Substitutions in a nanobody against a DUF7673 protein

The target is a DUF7673 domain-containing protein from Pseudomonadota, possibly shown as a single domain: MNESTRTDQVASLEKLLRIATQSDTGQARVIATVLASCYNGYRFKVDLTDLRLLDTDLLEHVINVLRLDHSPVQEVHRYFKNGGQIWEQMIKDWGLEKPRRARD

The starting nanobody is: QVQLVESGGALVQPGGSLRLSCAASGFTFDVLLLRWYRQAPGKEREWVAGMWASDGVTSYEDSVKGRFTISRDDARNTVYLQMNSLKPEDTAVYYCNVLGGDSYWGQGTQVTVSS

Folding the sequences together gives this model.
Amino acid sequence: MNESTRTDQVASLEKLLRIATQSDTGQARVIATVLASCYNGYRFKVDLTDLRLLDTDLLEHVINVLRLDHSPVQEVHRYFKNGGQIWEQMIKDWGLEKPRRARD
Amino acid sequence: QVQLVESGGALVQPGGSLRLSCAASGFTFDVLLLRWYRQAPGKEREWVAGMWASDGVTSYEDSVKGRFTISRDDARNTVYLQMNSLKPEDTAVYYCNVLGGDSYWGQGTQVTVSS
Repeated sequence: MNESTRTDQVASLEKLLRIATQSDTGQARVIATVLASCYNGYRFKVDLTDLRLLDTDLLEHVINVLRLDHSPVQEVHRYFKNGGQIWEQMIKDWGLEKPRRARD
Repeated sequence: QVQLVESGGALVQPGGSLRLSCAASGFTFDVLLLRWYRQAPGKEREWVAGMWASDGVTSYEDSVKGRFTISRDDARNTVYLQMNSLKPEDTAVYYCNVLGGDSYWGQGTQVTVSS
């Protein structure tokens, strides 16, 4: 039962990652910020009101990812071979890195 | 070391077709993402098409969907972009991008769609 639920949540994570690395839409940008925040909450924050831009099916996938990462068995990027490289490229693609860390 | 060389860019009339190639060499790691970008003069580089290497699932920017096709030939280590029904708005330098170990870019190939 939990494995089936986790399987669905990991599938949502993969779908969102594919959208964030293989798209150029406003929704894909929002998805990228969510995935970046799950990956490293110190470097990246998400504006929750941006979730209003998502189609309902994409929002459901985001919710599944939040459920997955609520009680994590591993970091989100470790579900994918070379996941760290994929996430860092997504971050570069969207220009998500900000100098907030230099002030902190 | 990885090298990416694009070719196939040309001047074509609207409605024409081109096939771009991106020849890759020096891979010592798994390829993860295969992508095509383009950059028109005075504009930022924009994503055009992509393929997830593990299962070949493709995706396309809305304005090219149905007209462009990304593909690969593993035997030749080459990524292609087949461009049909070309429009003046498709005029740009086209770049291939490969993510695997690191992110690699080709030098670009010029596509011009004009009468």

Residues are numbered sequentially along each chain, without an antibody numbering scheme. The target site includes helical residues R18, I19, T21, Q85, I86, Q89 and D93, and loop residues Q22, S23, D24 and N82. The binder meets it with all three complementarity-determining regions (CDRs) and framework W47. All complexes here are computer models, and every binding outcome is a prediction drawn from them. Each design modifies the best design so far, initially the starting nanobody, and is compared with it.

The first design carries D30E/W52F and is predicted to bind much worse. Beforehand, D30 in CDR1 forms a salt bridge with target K81, and W52 in CDR2 lies against target L17, R18 and I86. Glutamate keeps the charge but lengthens the side chain, while phenylalanine offers a smaller ring. Either could loosen the fit, but the variant cannot be placed reliably, so its contacts are unknown.

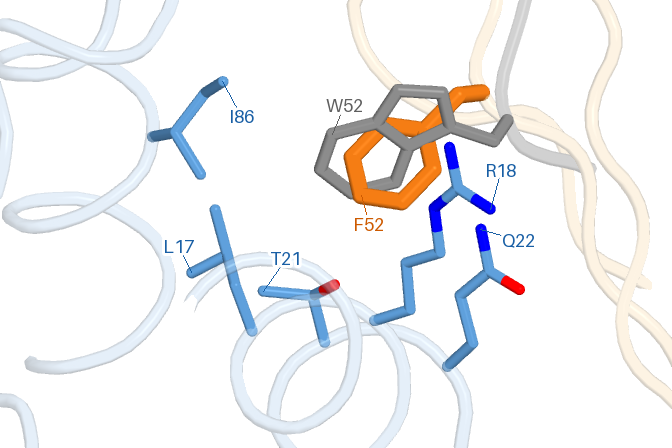
W52F near target L17, R18, T21, Q22 and I86, with the old side chain gray, the new one orange and target residues blue. Only one of the repeated predictions is pictured each time, with dashes for its possible hydrogen bonds; only those that persist from model to model count as bonds in the text.

With L33Y/D102W/S103R, predicted affinity decreases sharply. L33 in CDR1 rests against target T21. In CDR3, D102 has no stable contact and S103 hydrogen-bonds to target Q89. All three replacements are larger, so crowding is plausible, although no dependable complex emerges to show where.

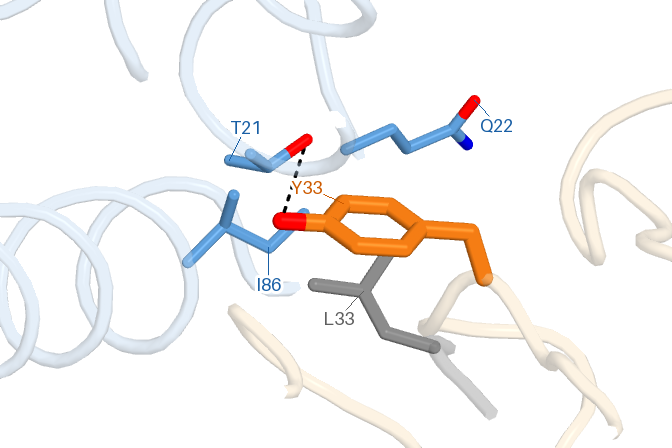
L33Y beside target T21, Q22 and I86.

D30N/R35Q/S59R is also predicted to bind far worse, with no trustworthy placement. S59 in CDR2 only grazes target Q22, but R35 in CDR1 hydrogen-bonds to the backbone of target T21 and pairs with target D93. Neutral amides at 30 and 35 cannot form the original salt bridges, which may explain the decline.

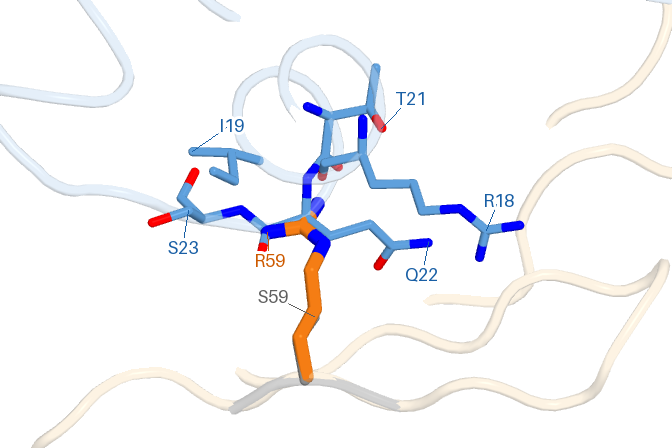
S59R overlaid on the earlier pose, near target R18, I19, T21, Q22 and S23.

Substituting W52F/V57S/G100K greatly decreases predicted affinity and leaves the binding mode uncertain. V57 in CDR2 only brushes target R18, and G100 in CDR3 makes no lasting contact. The smaller ring at 52 is again a suspect, though lysine at 100 also adds bulk and charge to a flexible loop position.

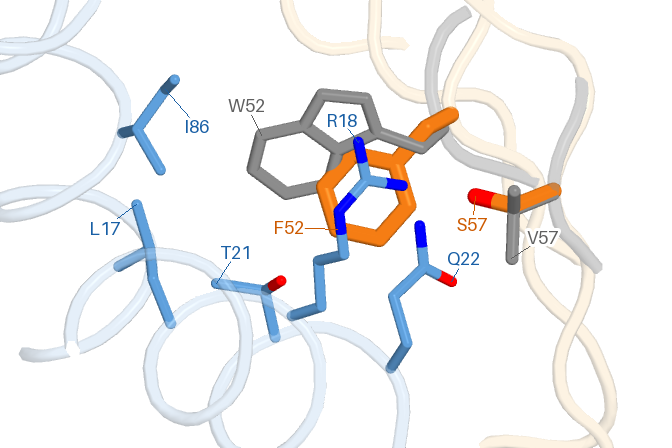
W52F/V57S overlaid on the earlier pose, near target L17, R18, T21, Q22 and I86.

The design with L32I/G101Y/S103N is predicted to bind better. In CDR1, I32 keeps leucine's contacts with target N82 and I86 and also reaches Q85. Y101 retains glycine's backbone hydrogen bond to target Q85, and G100 gains one. N103 rests against target Q89 in place of serine's hydrogen bond. A closer fit around Q85 may be the benefit, though no substitution can be credited alone. This becomes the best design so far.

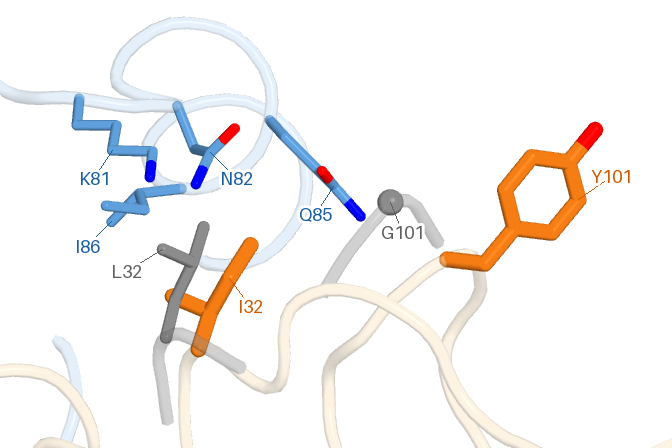
L32I/G101Y beside target K81, N82, Q85 and I86.

Next, M51Y/S59T/Y101F is predicted to bind much worse. The backbone hydrogen bonds from CDR2 position 51 to target Q22 and from 101 to target Q85 both persist. T59 also hydrogen-bonds to Q22, whose backbone S59 engages in the parent. These similar contacts do not explain the decline.

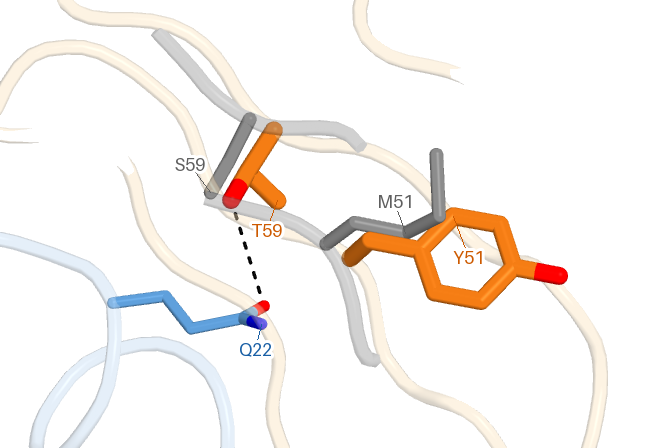
S59T/M51Y beside target Q22.

Predicted affinity falls steeply with M51L/S59A/D102S, and the model settles on no clear arrangement. Alanine lacks the hydroxyl that lets S59 bond to the backbone of target Q22, and branched leucine might shift the binder backbone at 51. D102 has only a glancing contact with target Q85 to lose.

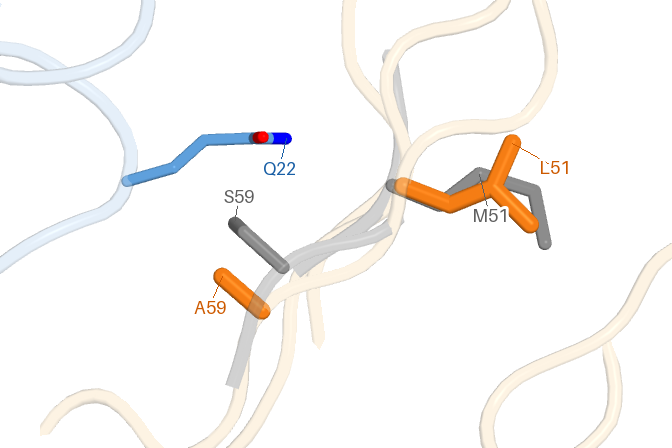
S59A/M51L beside target Q22.

For I32T/L33S/M51H, the prediction is much weaker binding, without a reliable complex. I32 covers target N82, Q85 and I86, and L33 covers target T21. Smaller, polar replacements probably give up some of this packing, while histidine may disturb the backbone bond from 51 to target Q22.

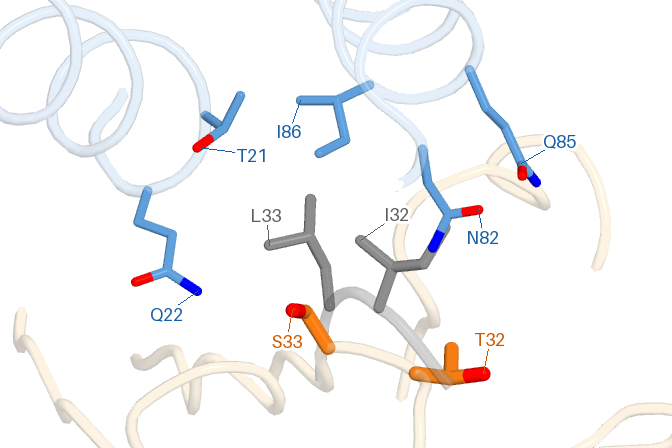
I32T/L33S overlaid on the earlier pose, near target T21, Q22, N82, Q85 and I86.

L34W/M51L/G100P likewise decreases predicted affinity greatly, leaving the placement unresolved. L34 in CDR1 only skims target Q22, whereas M51 and G100 make backbone hydrogen bonds to target Q22 and Q85. Proline restricts the backbone and has no amide hydrogen, so it could disrupt the loop beside Q85.

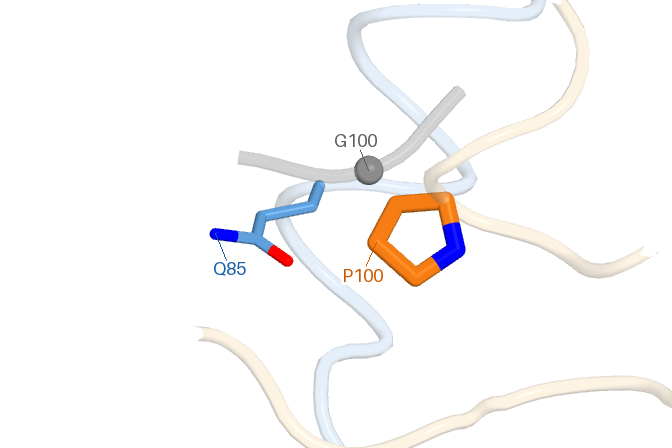
G100P beside target Q85.

A design bearing R35E/G50Q/M51H is predicted to bind far worse and has no convincing orientation. Glutamate puts a negative charge where R35 pairs with target D93, so repulsion is a likely contributor. The other substitutions alter CDR2 beside target Q22, which G50 lightly touches and M51 bonds to.

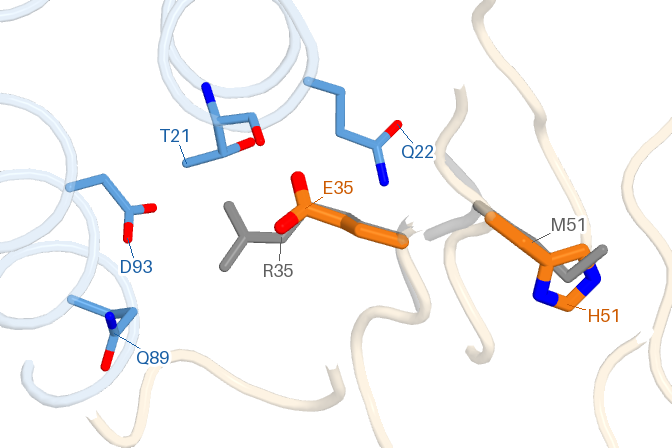
R35E/M51H overlaid on the earlier pose, near target T21, Q22, Q89 and D93.

With L33N/W52A/L99H, predicted affinity again decreases sharply. In the parent, L33 meets target T21, W52 spans target L17, R18 and I86, and L99 in CDR3 lies against target Q89. Removing so much nonpolar surface probably undermines packing, though the new geometry is too uncertain to inspect.

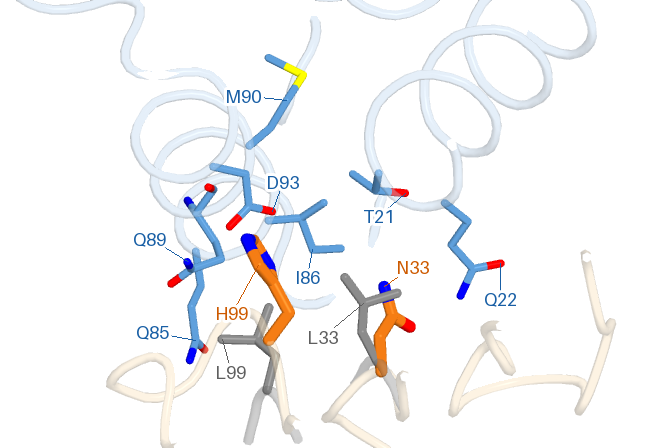
L99H/L33N overlaid on the earlier pose, near target T21, Q22, Q85, I86, Q89, M90 and D93.

W52F/V57S/Y101G is predicted to bind much worse, with no well-defined complex. V57 makes only faint contact with target R18 and Q22, and glycine at 101 bonds to target Q85 in the starting design. Suspicion therefore returns to the smaller ring at 52.

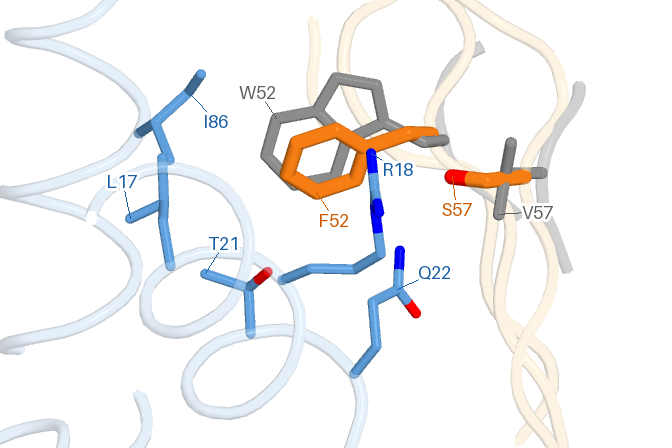
W52F/V57S near target L17, R18, T21, Q22 and I86.

The pair W52F/G100K brings another large decrease in predicted affinity and an uncertain placement. Lysine may disturb the backbone bond from 100 to target Q85. Every design containing W52F fares badly, suggesting that tryptophan's broad ring matters against target R18 and I86, but W52F is never tested alone.

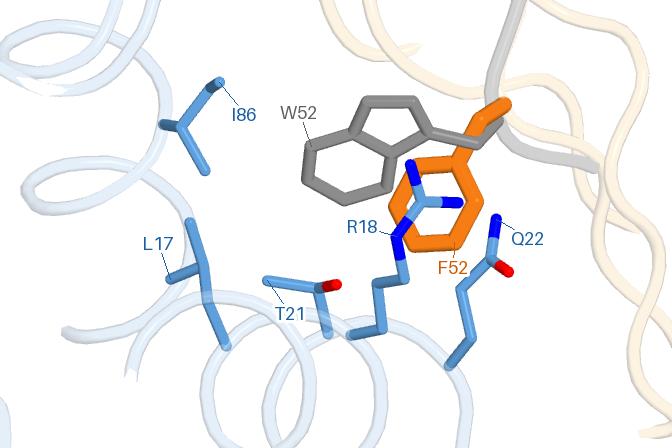
W52F overlaid on the earlier pose, near target L17, R18, T21, Q22 and I86.

With L33Y/S59R/G100S, predicted affinity increases. Y33 stays against target T21, and S100 preserves the backbone bond to target Q85. R59 still bonds to the backbone of target Q22, and its long side chain now lies along target I19 and Q22. Binder R35 also gains contact with Q22, while M51 loses its bond there and W52 leaves target L17. The added packing may outweigh these losses. L33Y and S59R each appeared in a poor design earlier, so their companions or the changed background evidently matter. All three substitutions enter the best design so far.

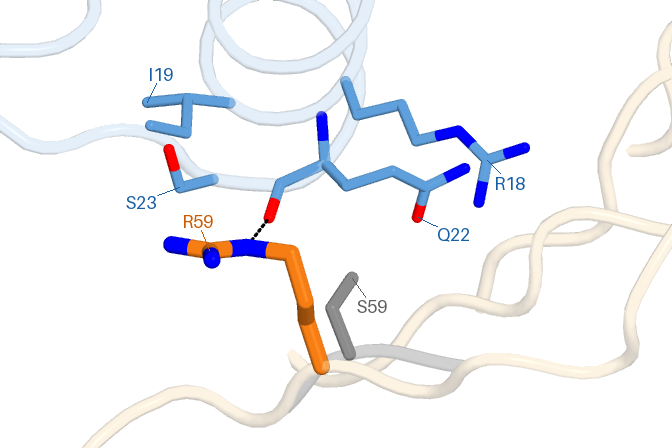
S59R beside target R18, I19, Q22 and S23.

The combination Y33E/L99I/S100E is predicted to bind far worse, and no credible arrangement emerges. It puts negative charges where Y33 meets target T21 and S100 bonds to target Q85, and burying such charges can be costly. Isoleucine also reshapes the side chain at 99, where leucine now contacts target Q85, I86 and Q89.

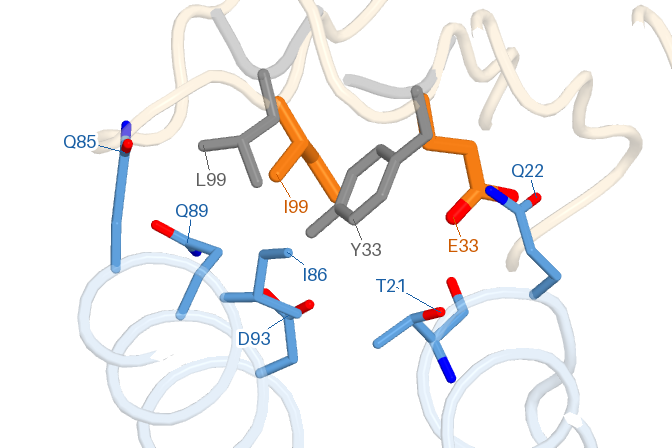
Y33E/L99I overlaid on the earlier pose, near target T21, Q22, Q85, I86, Q89 and D93.

The design with L34Y/Y101S is predicted to bind better, and both substitutions are kept. Y34, like leucine, only grazes target Q22. S101 loses tyrosine's backbone bond to target Q85 and retains just a light contact. The contacts do not account for this gain.

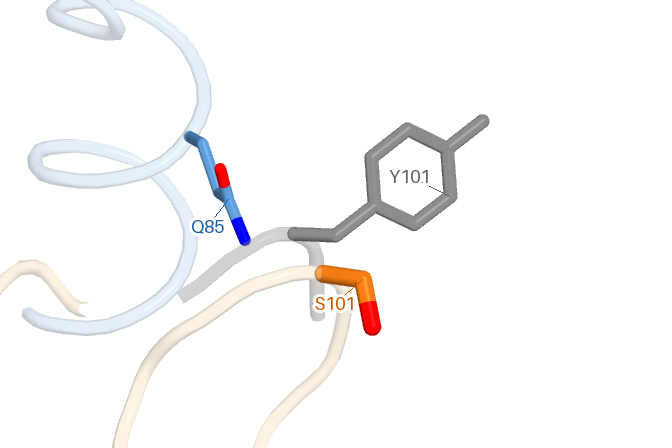
Y101S beside target Q85.

This is the best design overall, with a confidently modeled interface and much stronger predicted binding than the start. It carries L32I/L33Y/L34Y/S59R/G100S/G101S/S103N: QVQLVESGGALVQPGGSLRLSCAASGFTFDVIYYRWYRQAPGKEREWVAGMWASDGVTRYEDSVKGRFTISRDDARNTVYLQMNSLKPEDTAVYYCNVLSSDNYWGQGTQVTVSS

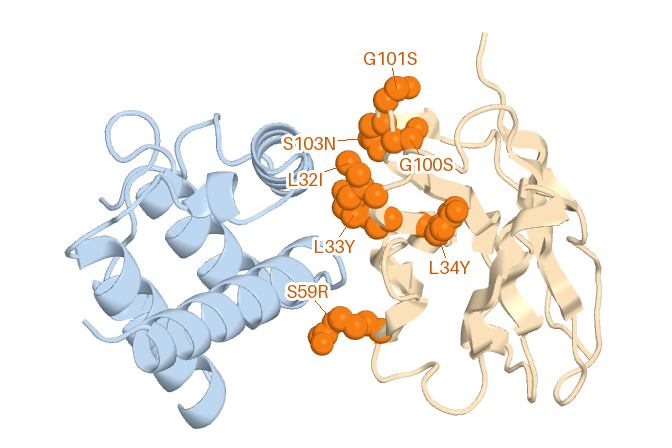
The final complex, with the target pale blue, the binder pale orange and side chains that differ from the start as orange spheres.

For this target, the predictions favor broad packing supported by salt bridges and backbone hydrogen bonds. Binder R35 supplies a positive charge for target D93 and bonds to the backbone of T21, while binder D55 supplies a negative charge for target R18. The large rings of W52, Y33 and W47 cover target R18 and I86, T21, and Q22 to D24, respectively. R59 provides a long side chain beside target I19 and Q22. Aliphatic I32 and L99 meet target N82, Q85, I86 and Q89, with a small residue at 100 bonding to Q85 through its backbone and N103 resting against Q89.

The predictions disfavor shrinking W52, neutralizing or reversing R35, replacing M51 or L99, putting serine, asparagine or glutamate at 33, and putting proline or a charged residue at 100. Because every design changes several residues, these are patterns across combinations, and the effect of each substitution alone remains uncertain.